# Fitting an antibody to an acidic, partly hydrophobic surface

How do you grip a surface where carboxylates lie right beside leucines? Buried acids need polar partners to replace their water, while leucines call for close, nonpolar packing. That is the problem posed by our site, on a winged helix-turn-helix transcriptional regulator from an Acidimicrobiaceae bacterium.

Here is the target: MSISTEPDISLVFADPLRREILDLLADEQLCTCHLVELTGAKQPTISHHLKVLKQFGIVESEAVGRNTYYRIVSSSLIDYANSLISLAKKASYSQKERLGCQ

And here is our starting antibody Fv: VH: QVQLVQSGGEVKKPGASVKVSCKASGYTSTRYVVSWVRQAPGQGLEWMGWIYFSRGHANYEQKFQGRVTMTTDTSTGTAYMELRSLTSDDTAVYYCARRPPGDGPPGLLLLMGVWGQGTTVTVSS VL: DIQLTQSPDSLAVSLGERATINCKSSQSLYSEANKKNRLAWYQQKPGQPPKLLIYWASTRASGVPDRFSGSGSGTDFTLTISSLQAEDVAVYYCQQSYSLTLTFGGGTKVDIK

Predicted starting complex, target first:
């Protein structure tokens, strides 16, 4: 497995459990314990995925009483979606462009 | 729209088990919770537990811990609740329920916006 | 577990009059993370499954008539039917989702006087 020198946000969405965590957080702000109880995954695994999501700026945390709650940073998701839309638009405009091959 | 259709009523003897099915019809993702709620004749609503449909992970009310097993079959869109070691106190209507479909407002994960028609289980001595 | 106590157990109200149902929680249902009171109200008519009326203490579910309103915060909540109709004869339940271990109130039966 090859990892670039810059964070690759696309890798965040490849993990099935991490994607389910995102879907749950899209509906509600949740703490690690809620995610453990909902998914059945082990707490260290959930904590790892939340750490990855924070490192990519996709979620942020807030201390509320004794608990740490997580929420999606919607602008981060929108920015990524827009990059995919830009790629698709470029492909649409270039459909007849072709470099010669030797 | 989502509808929940439950299996038919059953008559059981004490000590037997019952397994109630709850099938979602219409479009639905698997990323939701199904709650099971029962109601004894003339009594109130009693939450038994929920299961996160996608991963099949369940949370049971303490009273039922050890006697209940909730499962899911994602290929058919069906949730199941099995209650073992039945007594006459388990005579009730059993409901499944889930959140409204996902294009509504957020914060509804645990909300019981869609209910099955109910399954009557009678435990006769 | 969070206990919900409803009052009264039953009430009789003349058609067109106001019905008021109370629900008291053993602890606050206000989620500071969500800024919502995690309380819902359900209506159940004989032989039917419950029907969601109100969520987040005061938000009407889709298709619920304006005569149903919810209020309250923290530990004390109220369901009000501003002008009772014949079809409103039912048992009403509060339910909390502050915890992942859900609980219902004991129910309040509303009848026509």

Binder residues carry HC or LC, for heavy or light chain, and unprefixed residues belong to the target. Numbering runs sequentially along each chain. Every structure and outcome here is computed, and none is measured.

## HC S54K+P106N

Following HC S54K+P106N, the target is predicted to be bound worse than by the start, which remains our working design. Originally, HC S54 hydrogen-bonds to E20 and HC P106 grazes A26 and D27. The candidate cannot be placed reliably, so we have no new contacts to read and cannot apportion blame.

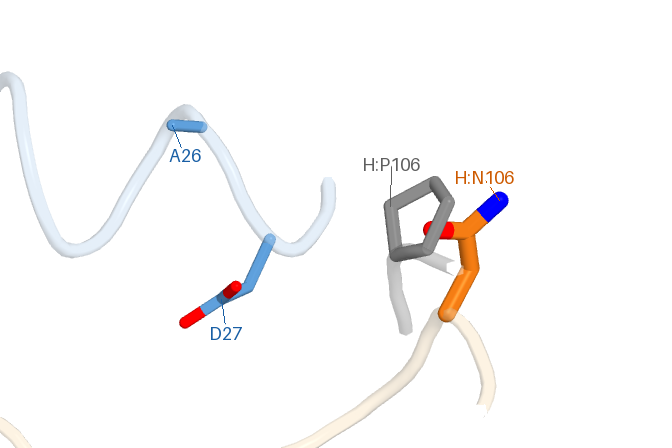
HC P106N beside target A26 and D27, with the old side chain gray, the new one orange and target residues blue. Here and below, any dashes link polar atoms that lie close in one sampled model; the discussion ignores those that don't recur across predictions.

## HC G107L+L108A

In silico, the HC G107L+L108A candidate's affinity improves over the working design. In CDR-H3, HC L107 keeps a backbone hydrogen bond to D27, while HC A108 and HC L109 lose theirs. Elsewhere, HC R55 gains a salt bridge to E20, and HC R31 and HC Y52 add packing. Perhaps the altered loop reseats the antibody. We carry both mutations forward.

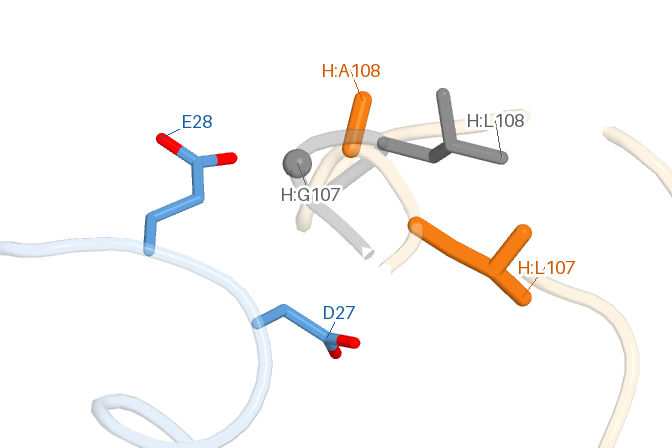
HC G107L+L108A with target D27 and E28.

## HC R31M

The binder bearing HC R31M performs like the working design in the prediction. Arginine pairs with D23 but sits near the positive R19. Methionine gives up both attraction and repulsion, and rests against E20, D23 and L24. The effects plausibly cancel, and arginine stays.

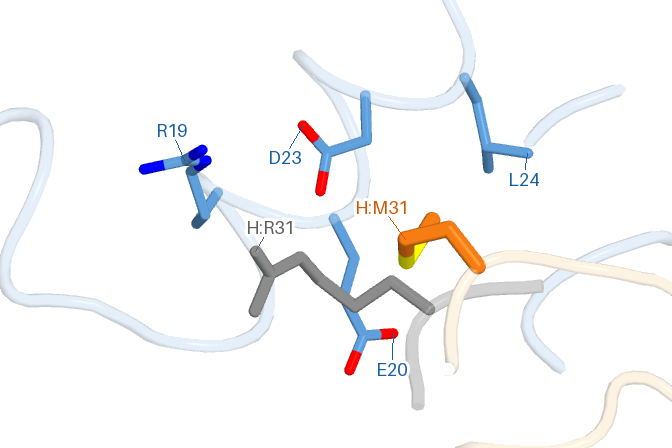
HC R31M with target R19, E20, D23 and L24.

## HC L107G+L109I

The computed effect of HC L107G+L109I on binding is unfavorable. HC I109 still covers L24, L30 and L38, but its backbone hydrogen bond moves from E28 to D27. HC G107 keeps the bond to D27, while the light chain loses contacts with E28, Q29 and V64. Either mutation could be responsible, and neither is kept.

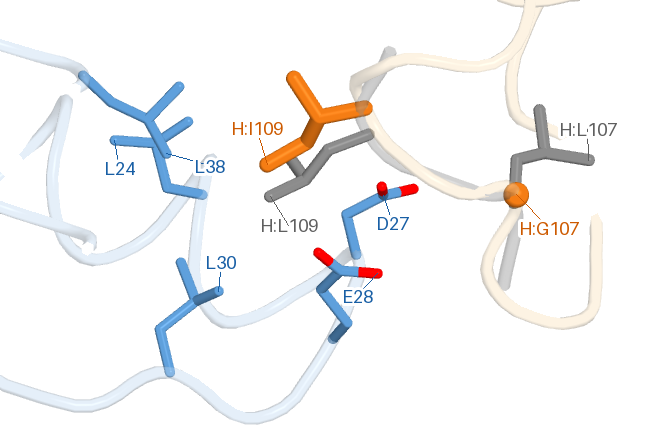
HC L107G+L109I with target L24, D27, E28, L30 and L38.

## HC R55V

With HC R55V, we expect weaker binding than with the working design. This CDR-H2 arginine forms a salt bridge with E20, hydrogen-bonds to the T39 backbone and touches L17. Valine merely leans on E20. Other binder residues pick up polar contacts to that acid, apparently without making up the loss, so we keep arginine.

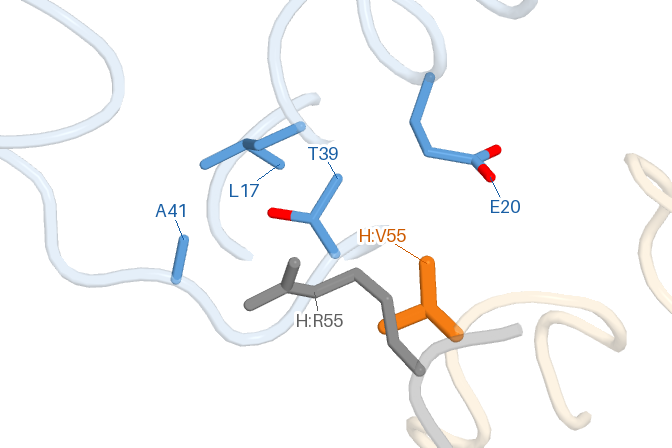
HC R55V with target L17, E20, T39 and A41.

## HC S54D+L107I

The modelled affinity of HC S54D+L107I declines relative to the working design. Aspartate replaces a hydrogen bond to E20 with a nearby negative charge, which probably repels it. Isoleucine, meanwhile, loses the backbone bond to D27. We have two suspects, and both are dropped.

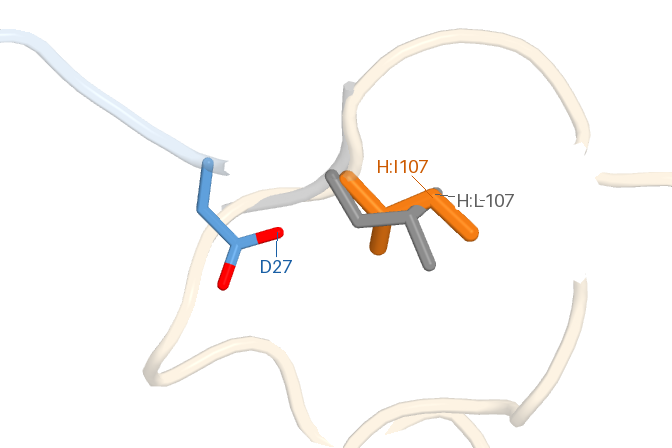
HC L107I with target D27.

## HC L107G

The binder bearing HC L107G is predicted to underperform the working design. Glycine still bonds to D27, and the backbones of HC A108 and HC L109 join it, but HC L109 loses its bond to E28 and HC P106 its packing on D27. This single reversion shows that leucine contributes alongside HC A108, possibly by restricting the loop's shape. Leucine stays.

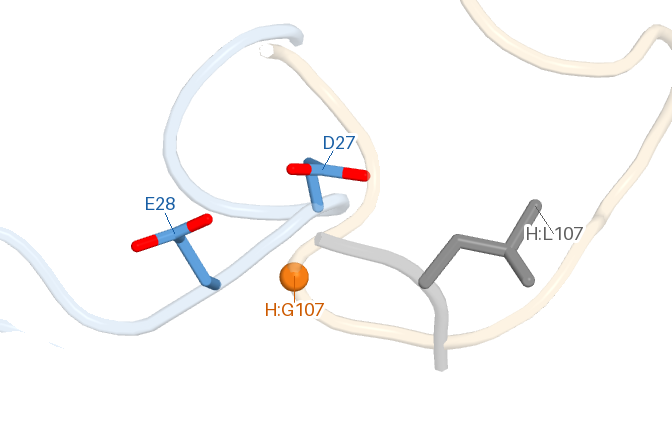
HC L107G with target D27 and E28, the old binder superimposed on the new pose.

## LC N34Q

For LC N34Q, the predicted effect on binding is unfavorable. This CDR-L1 asparagine lies against E28 and Q29 and hydrogen-bonds to the Q29 backbone. Glutamine retains only the E28 contact, and LC A33 and HC L107 lose backbone bonds too. One extra methylene seems to misplace the amide, so we keep asparagine.

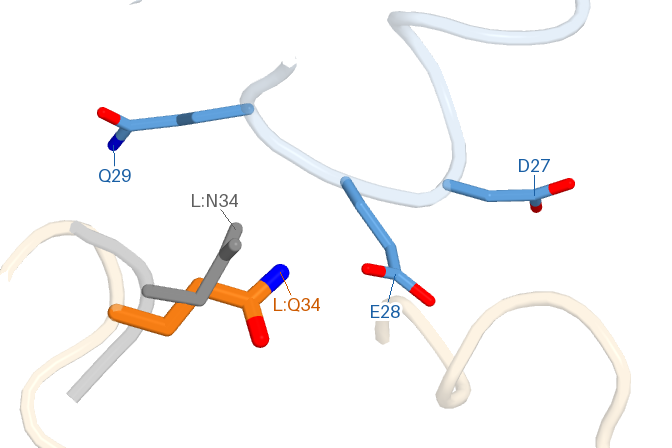
LC N34Q with target D27, E28 and Q29.

## HC R31K + LC A33F

Following HC R31K + LC A33F, the target is expected to be bound far worse than by the working design. Beforehand, HC R31 pairs with D23, while LC A33 nestles against V64 and Y69 and makes a backbone bond to Q29. Afterwards, no trustworthy arrangement emerges. Phenylalanine may be too bulky, but lysine's share is unknown. Both are discarded.

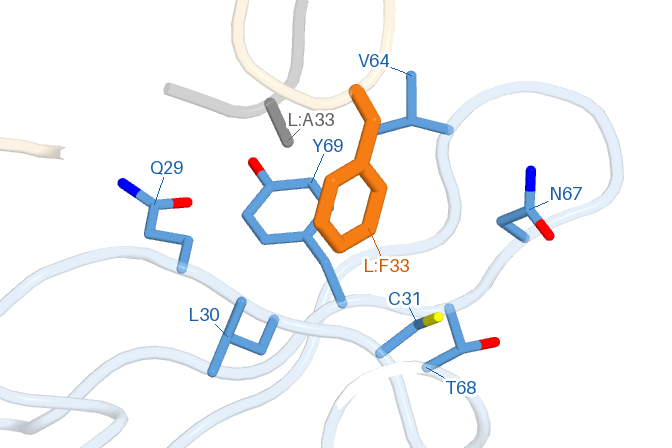
LC A33F among target residues including Q29, V64 and Y69.

## HC P106I

In silico, affinity with HC P106I falls below that of the working design. Proline rests on D27, whereas isoleucine finds no lasting contact, and packing on R19, E20 and T39 is lost elsewhere. The proline ring may help hold CDR-H3 in shape, and it stays.

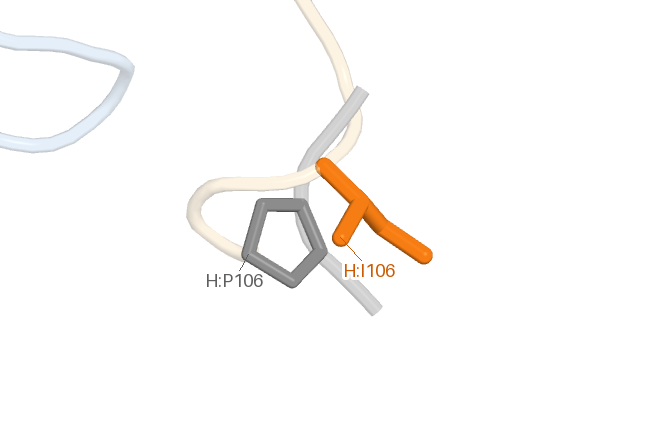
HC P106I, with the old binder overlaid on the new pose and no target residue near enough to draw.

## LC A33S+N34L

The candidate bearing LC A33S+N34L falls far short of the working design in predicted binding. The original pair touches E28, Q29, V64 and Y69, with hydrogen bonds to Q29. Losing the asparagine amide could matter, but the new complex is too uncertain for contacts to explain the result. We keep neither mutation.

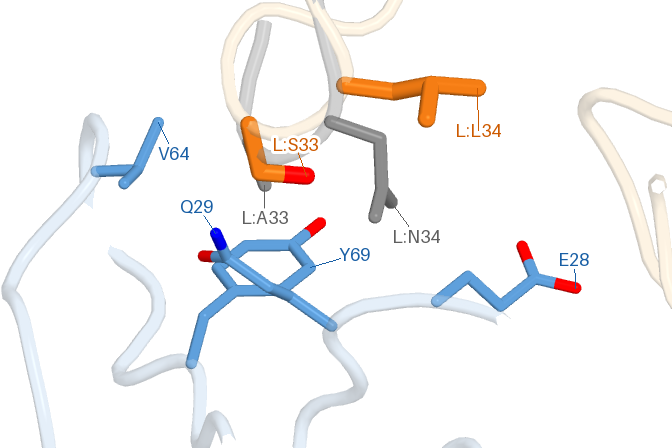
LC A33S+N34L with target E28, Q29, V64 and Y69.

## HC L107V

The calculated effect of HC L107V on binding is unfavorable. Valine loses the backbone bond to D27 and only brushes D27 and E28, while CDR-L1 loses contacts with E28 and Q29. Like isoleucine, it branches close to the backbone, and glycine has no side chain at all. Each may favor a different loop shape from leucine, which we retain.

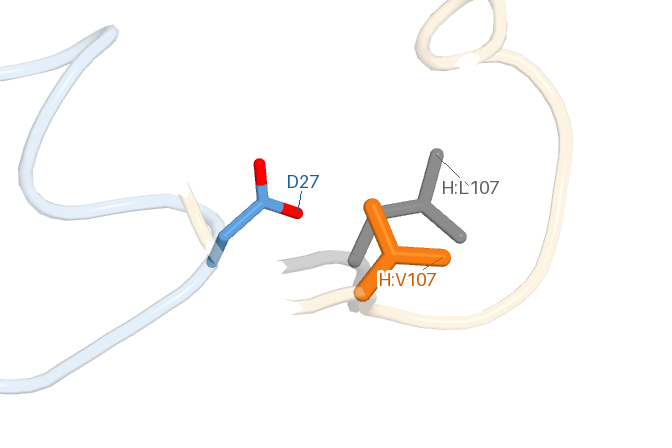
HC L107V with target D27.

## LC E32I

After LC E32I, the target is predicted to be bound about as well as by the working design. Glutamate skims V64, and isoleucine settles against it. That hydrophobic match looks sensible but brings no clear gain, so glutamate stays.

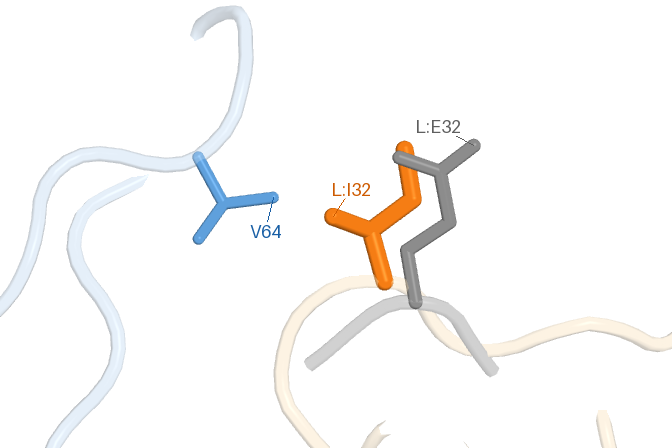
LC E32I with target V64.

## HC L109R

The computed affinity of HC L109R declines relative to the working design. Leucine lies among L24, L30 and L38. Arginine gains salt bridges to D27 and E28 but leaves L30, and the loop's backbone bonds to both acids disappear. Charge pairing apparently cannot repay the disturbed fit and the cost of burying arginine among leucines. We keep HC L109.

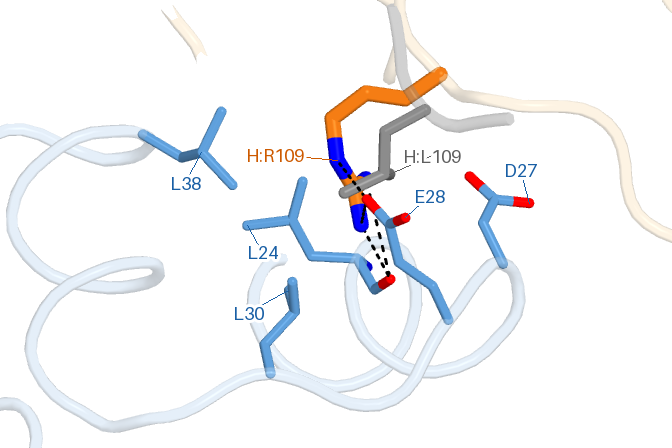
HC L109R with target L24, D27, E28, L30 and L38.

## HC V33F

The binder bearing HC V33F is predicted to outperform the working design by a wide margin. This CDR-H1 valine makes no consistent target contact, whereas phenylalanine reaches L24 and L38. The ring probably fills empty space over the hydrophobic patch, outweighing HC R55's lost contact with L17. This candidate becomes the working design.

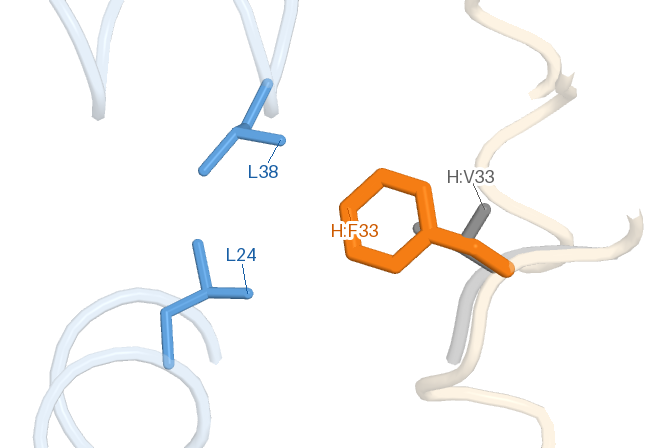
HC V33F with target L24 and L38.

## LC L100Y

The modelled effect of LC L100Y on binding is favorable. In CDR-L3, leucine contacts E37 and L38. Tyrosine keeps both, adds H34 and hydrogen-bonds to E28. A ring tipped with a hydroxyl seems well suited to this mixed surface, and we carry it forward.

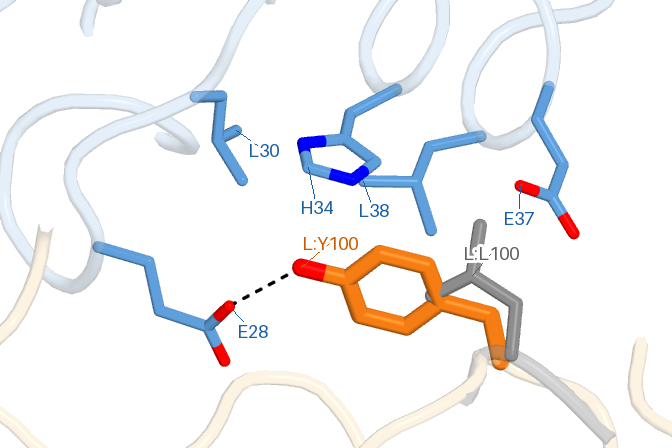
LC L100Y with target E28, L30, H34, E37 and L38.

## HC H57R

Following HC H57R, predicted binding is weaker than with the working design. Both CDR-H2 residues hydrogen-bond to the E37 backbone and lie against T39 and G40, and HC R55 even regains L17. The contacts do not explain the decline. Histidine stays.

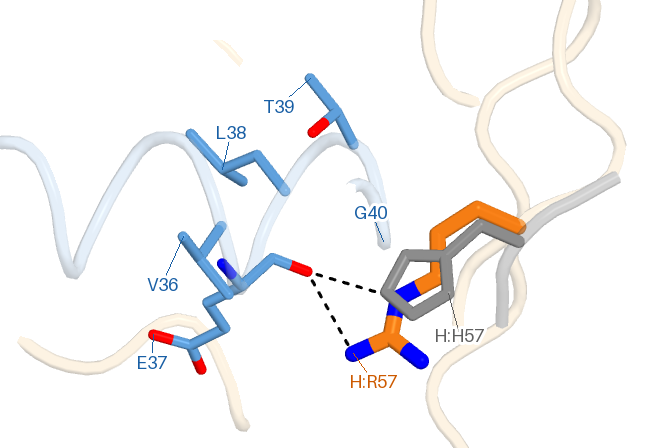
HC H57R with target V36, E37, L38, T39 and G40.

## HC V33F+G107L+L108A + LC L100Y

Our best design overall combines these four mutations. It is predicted to bind far better than the start, with a confidently modelled interface.

Here is its sequence: VH: QVQLVQSGGEVKKPGASVKVSCKASGYTSTRYFVSWVRQAPGQGLEWMGWIYFSRGHANYEQKFQGRVTMTTDTSTGTAYMELRSLTSDDTAVYYCARRPPGDGPPLALLLMGVWGQGTTVTVSS VL: DIQLTQSPDSLAVSLGERATINCKSSQSLYSEANKKNRLAWYQQKPGQPPKLLIYWASTRASGVPDRFSGSGSGTDFTLTISSLQAEDVAVYYCQQSYSYTLTFGGGTKVDIK

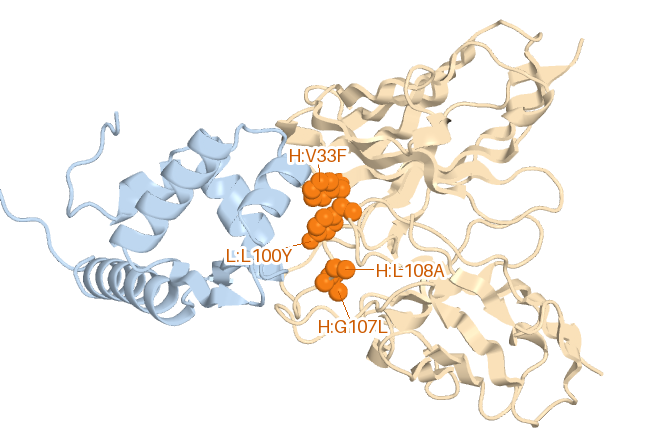
The whole final complex, with the target pale blue, the binder pale orange and side chains that differ from the start as orange spheres.

So what does this target want? The predictions favor hydrophobic cover for its leucines, with phenylalanine at HC 33 over L24 and L38, and leucine at HC 109 against L24 and L30. Beside them, tyrosine at LC 100 combines packing with a hydrogen bond to E28.

Around that patch, the favored design gives the acids partners: HC S54 and HC R55 for E20, HC R99 for D27 and LC R38 for E28, although these last two arginines are never varied. HC R31 pairs with D23, but methionine does about as well. The predictions also prefer proline and leucine at HC 106 and HC 107, histidine at HC 57, and asparagine's short amide at LC 34.

They argue against putting arginine among the target's leucines, trading HC R55 for valine, or using glycine or valine at HC 107. More tentatively, since the evidence comes from paired mutations, they discourage an acid beside E20 and bulk at LC 33.